Biochemist: The target is the oligopeptide transport ATP-binding protein OppF from Vibrio.

Target sequence: MGAQEWIDAILSIQRIRNNDQGDALISLLLATPDDVFTDSSFHDQPLALTYFLDAGIRLYQQTLPDSAEQAFAWISFVQAKLQLCVCTPNTSRQVRDWCLIRLTRLTVLLLELCQNQPETGWHQRSRELIEAHVRLMQQFEWKHDQEHTSQNWW

Starting binder: MDLKKLDELEDATDEESIEKAFKLLEKFFEDEKNFLKQVKEVLKKDSGDDDSSFMKLLLKLAIRYFKRRAIRKYGGDDDFEEIEKILE

All structures and effects on binding here are computed, not measured.

What does F35L/G48P do to the binder?

Structural biologist: Phe35, in helix 3, rests on target Leu111 and Ile130, and its backbone hydrogen-bonds to Gln115; loop residue Gly48 has no steady partner. The calculation disfavors this variant. Leu35 keeps only Leu111, while Pro48 grazes target Arg135. Leucine may fill the hydrophobic patch less well, though proline could contribute.

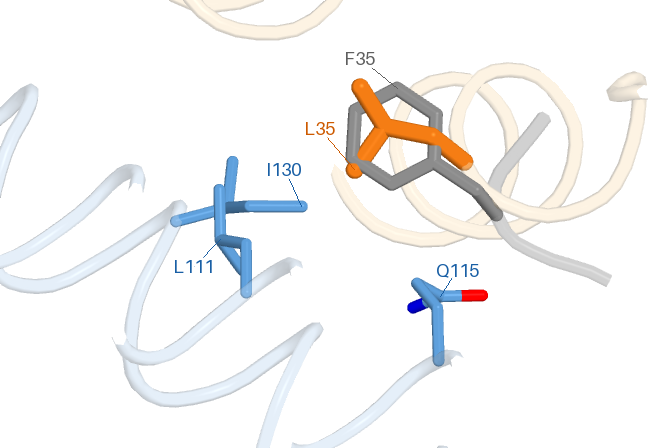
F35L, with the old side chain gray, the new one orange, and target Leu111, Gln115 and Ile130 blue. Each close-up shows one of several predicted models, with close polar atoms joined by dashes; the text goes by what most predictions agree on, which may be fewer bonds.

Biochemist: What about Q38F/L87V?

Structural biologist: Gln38, in helix 3, lies against target His123 and Arg127, hydrogen-bonding to the latter; Leu87, in helix 5, brushes target Thr50. A much weaker binder is expected. It docks differently, with Phe38 on target Glu112 and Val87 on Thr50, Tyr51 and Asp54, perhaps because a polar anchor is gone.

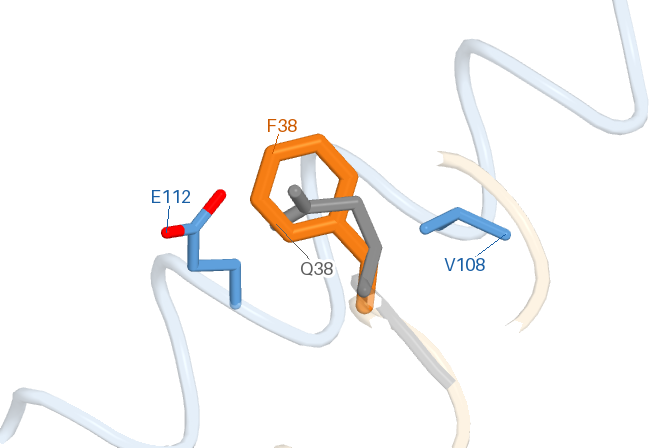
Q38F with target Val108 and Glu112.

Biochemist: And Q38F/F54V?

Structural biologist: Besides Gln38, this replaces Phe54 of helix 4, which covers target Val134 and Arg135. The calculation strongly disfavors it. No reliable pose emerges, possibly because two helices lose support together.

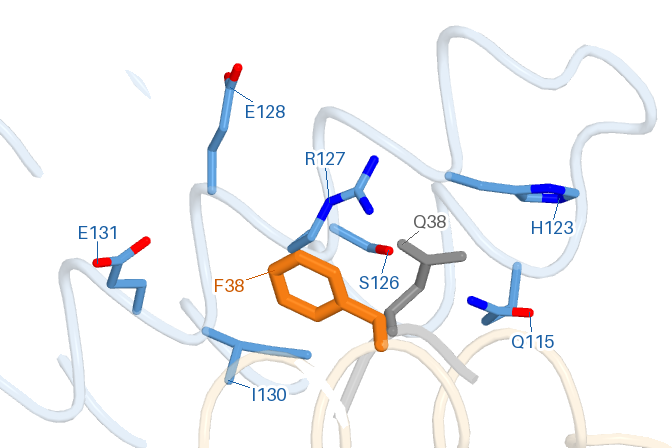
Q38F overlaid near target His123, Arg127 and Ile130.

Biochemist: How does Y65R/I83F fare?

Structural biologist: Tyr65, in helix 4, contacts target Leu111 and Glu112; Ile83, in helix 5, meets target Ile57. This variant is expected to bind far more weakly. Its placement is uncertain, so contacts cannot tell us why.

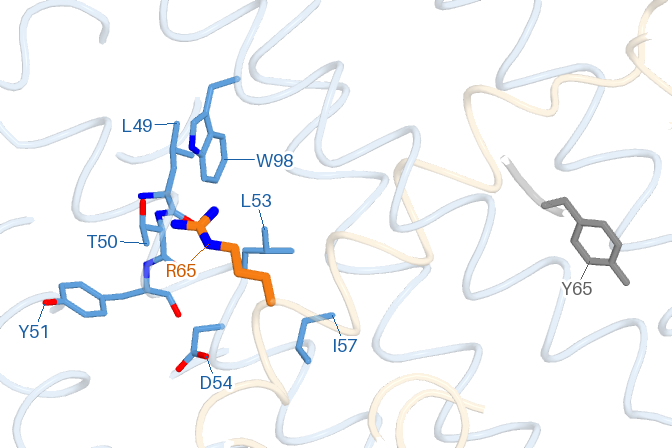
Y65R in an overlay showing target Leu53, Asp54, Ile57 and Trp98.

Biochemist: What happens with F35D/Q38E?

Structural biologist: Phe35 and Gln38 hold helix 3 against target Leu111, Ile130, His123 and Arg127. Making both acidic is heavily disfavored by the calculation. No dependable complex is predicted; burying a carboxylate on a hydrophobic patch is probably costly.

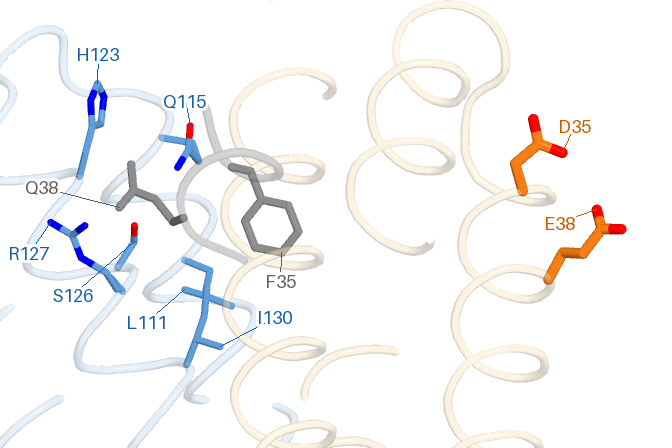
F35D/Q38E overlaid near target Leu111, His123, Arg127 and Ile130.

Biochemist: And L87V/E88N?

Structural biologist: Leu87 only skims target Thr50, and terminal Glu88 has no lasting contact. The calculation favors this pair, and it becomes the working design. Val87 sits on target Leu53 and Asp54, both new residues make backbone hydrogen bonds to target Arg102, and binder Asp79 and Glu82 gain hydrogen bonds to target Gln61. Helix 5 seems better seated, though neither substitution can be credited alone.

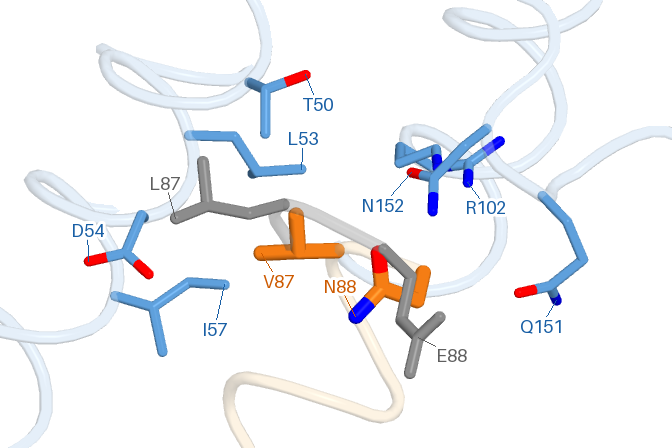
L87V/E88N with target Thr50, Leu53, Asp54 and Arg102.

Biochemist: What does Q38F/R64E do on that background?

Structural biologist: Gln38 still touches target His123 and Arg127, while Arg64, in helix 4, forms a salt bridge with target Glu147. Weaker binding is expected. Phe38 contacts His123 and Ser126 but not Arg127, and Glu64 meets target Thr104 without the bridge. Binder Lys45 also approaches Arg127, which may add repulsion.

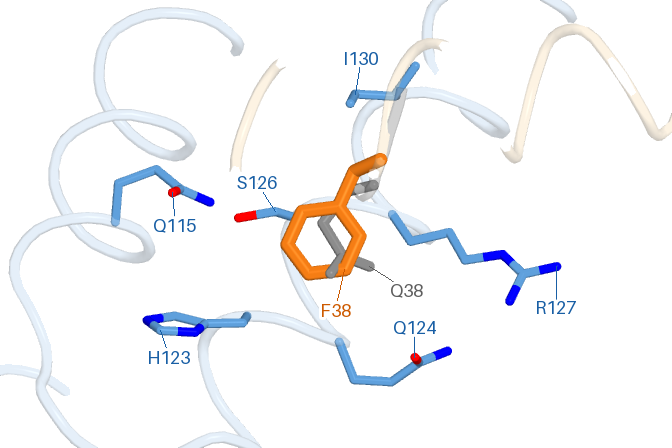
Q38F with target His123, Ser126 and Arg127.

Biochemist: How about D46R/L57N?

Structural biologist: Asp46, in helix 3, pairs with target Arg135 but lies near the like-charged Glu131. Leu57, in helix 4, touches target Met137, Gln138 and His144. Predicted binding is about the same, so neither substitution is kept. Arg46 hardly reaches Arg135, while Asn57 retains Met137 and hydrogen-bonds to target Glu141. Binder Lys56 gains a salt bridge to Glu141 as Lys45 loses one to Glu131, so gains and losses may cancel.

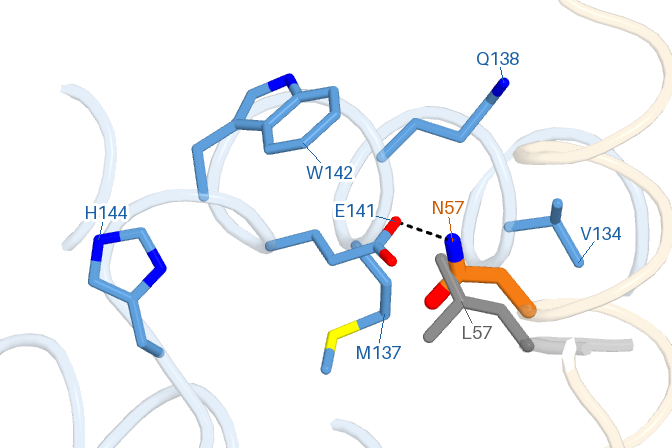
L57N with target Met137, Gln138, Glu141 and His144.

Biochemist: And Q38F/D79P?

Structural biologist: Along with Gln38, this changes Asp79 in helix 5, whose backbone hydrogen-bonds to target Gln61. The variant is strongly disfavored by the calculation. The binder relocates, putting Phe38 on target Val108 and Glu112, and Pro79 on target Pro46 and Gln94. Disturbing both flanks of the interface may explain the move.

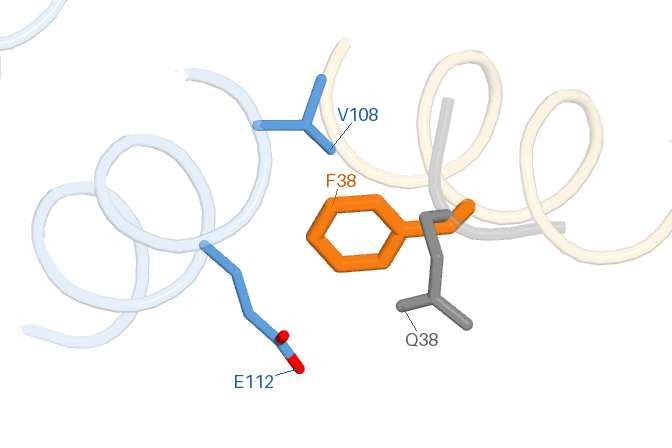
Q38F alongside target Val108 and Glu112.

Biochemist: What of Q38F/F80E?

Structural biologist: Phe80, in helix 5, leans on target Arg17, and Gln38 on His123 and Arg127. This is expected to be a far weaker binder. With no trustworthy pose, contacts cannot separate the two effects.

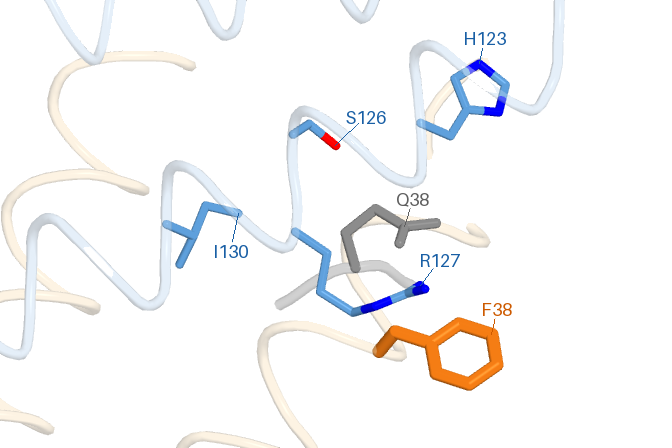
Q38F overlaid near target His123, Ser126, Arg127 and Ile130.

Biochemist: And E32Y/F80Y?

Structural biologist: Loop residue Glu32 grazes target Gln115, and Phe80 has its Arg17 contact. The calculation disfavors the pair by a wide margin. Tyr32 finds no steady partner, and Tyr80 stays on Arg17. These local changes explain little, although binder Arg69 and Glu82 lose hydrogen bonds to target Asn116 and Gln61.

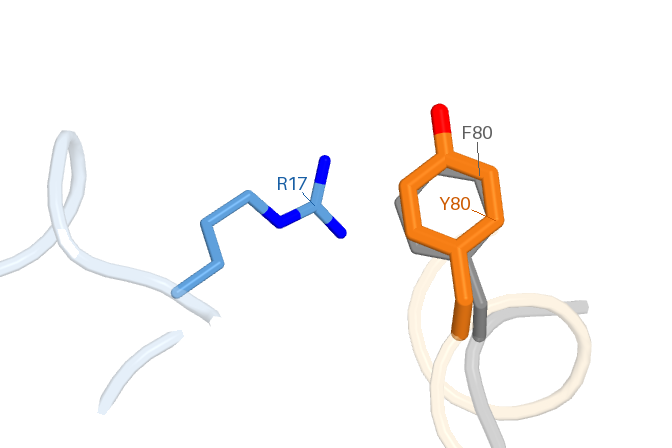
F80Y with target Arg17.

Biochemist: What does V42I/R68Y do?

Structural biologist: Val42, in helix 3, nestles among target Arg127, Ile130 and Glu131. Arg68, in helix 4, touches target Val108 and forms a salt bridge with Glu112. Binding is expected to be much weaker. In a different pose, Ile42 meets target Leu111, Glu112 and Gln115, while Tyr68 lies by residues including Leu100 and Met137. Losing the charge pair or crowding position 42 could be responsible.

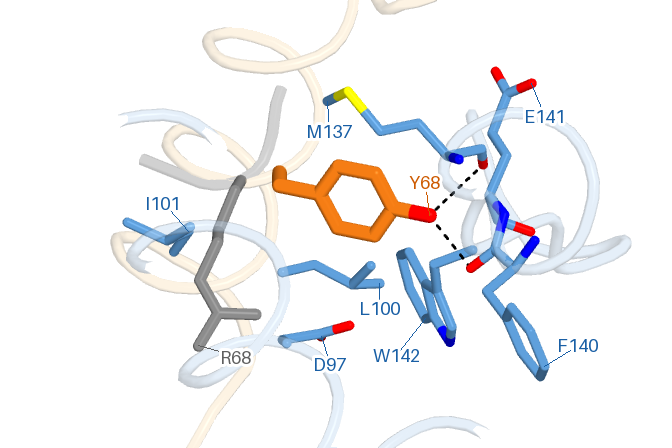
R68Y with target Leu100, Ile101, Met137 and Glu141.

Biochemist: How about D46V/F80E?

Structural biologist: Asp46 sits between target Arg135 and Glu131, and Phe80 against Arg17. A stronger binder is expected, and this becomes the working design. Val46 contacts Glu131 and Arg135, while Glu80 forms salt bridges with target Arg17 and Arg58. Relieving repulsion and matching a basic patch may both help. This also suggests that F80E was not the main problem in Q38F/F80E.

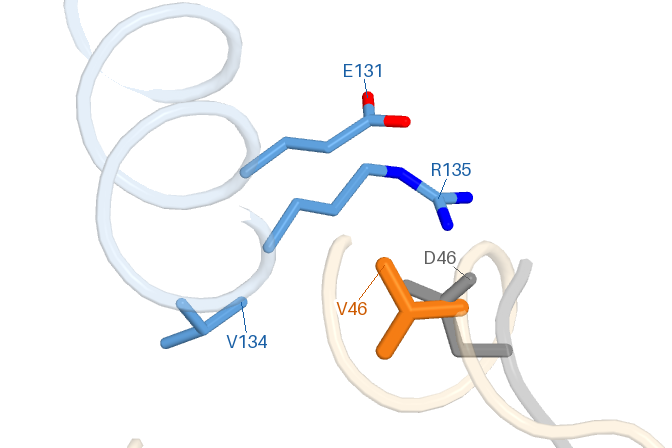
D46V with target Glu131, Val134 and Arg135.

Biochemist: And V39I/S53F?

Structural biologist: Val39, in helix 3, just reaches target Ile130; Ser53, in helix 4, hydrogen-bonds to target Gln138. The calculation shows no clear preference, so the working design stays. Ile39 settles on Ile130 and Phe53 on Gln138, but that added packing may be offset by losing the hydrogen bond and contacts from binder Leu57, Leu61 and Arg72.

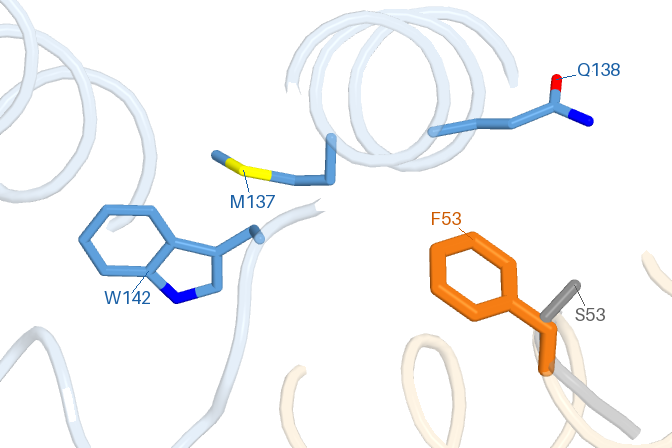
S53F with target Met137, Gln138 and Trp142.

Biochemist: What about S53F/R64E?

Structural biologist: Ser53 bonds to Gln138, while Arg64 now only brushes target Thr104 and Val108. Expected binding is essentially unchanged, and the pair is not carried forward. Phe53 again trades a hydrogen bond for packing, and Glu64 skims Val108. Position 64 appears peripheral here.

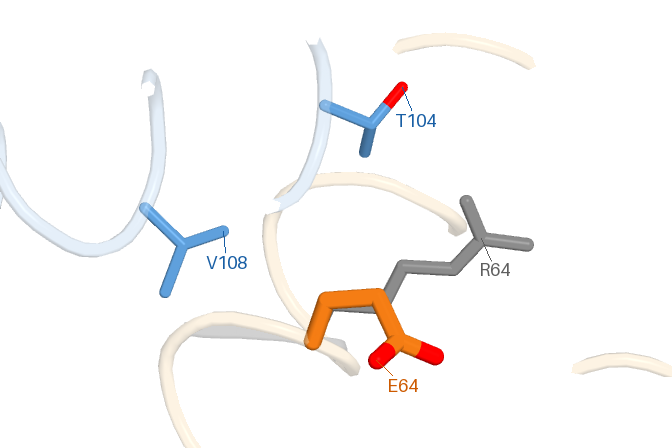
R64E with target Thr104 and Val108.

Biochemist: And Q38F/S53F?

Structural biologist: Gln38 now hydrogen-bonds to target Gln115 and Ser126 while touching His123 and Arg127; Ser53 bonds to Gln138. The calculation strongly disfavors this variant. Phe38 lies on His123, Ser126 and Arg127 without those bonds, and Phe53 grazes target Trp142. Since S53F is tolerated in other pairs, losing glutamine's polar contacts is the likelier cause.

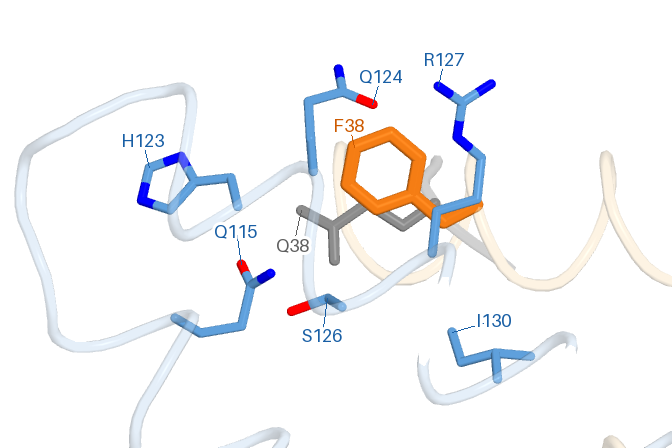
Q38F with target Gln115, His123, Ser126 and Arg127.

Biochemist: Which design comes out best overall?

Structural biologist: The one carrying D46V/F80E/L87V/E88N, which has a confidently predicted interface and is expected to bind more strongly than the start.

Final binder: MDLKKLDELEDATDEESIEKAFKLLEKFFEDEKNFLKQVKEVLKKVSGDDDSSFMKLLLKLAIRYFKRRAIRKYGGDDDEEEIEKIVN

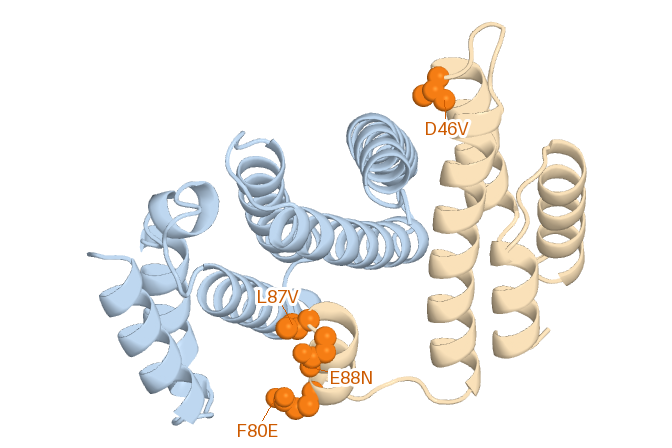
The final complex, with the target pale blue, the binder pale orange and the substituted side chains as orange spheres.

Biochemist: What does this target want from a binder?

Structural biologist: The predictions favor a hydrophobic center with well-matched polar edges. Binder Phe35, Val42, Phe54, Leu57, Leu58, Leu61 and Tyr65 cover the target surface around Leu111, Ile130, Val134 and Met137, while binder Arg68, Arg69 and Arg72 surround target Glu112 with positive charge.

In helix 3, they favor hydrogen-bonding glutamine at 38 and uncharged valine at 46. In and just beyond helix 5, they favor glutamate at 80 facing target Arg17 and Arg58, isoleucines at 83 and 86 on target Ile57, and a Val87–Asn88 ending whose backbone engages target Arg102. The gains come in pairs, so individual contributions remain uncertain.

They argue against phenylalanine at 38, disfavored in every pairing though never tested alone. More tentatively, they discourage giving up the aromatic rings at 35, 54 and 65 or the positive charge at 68.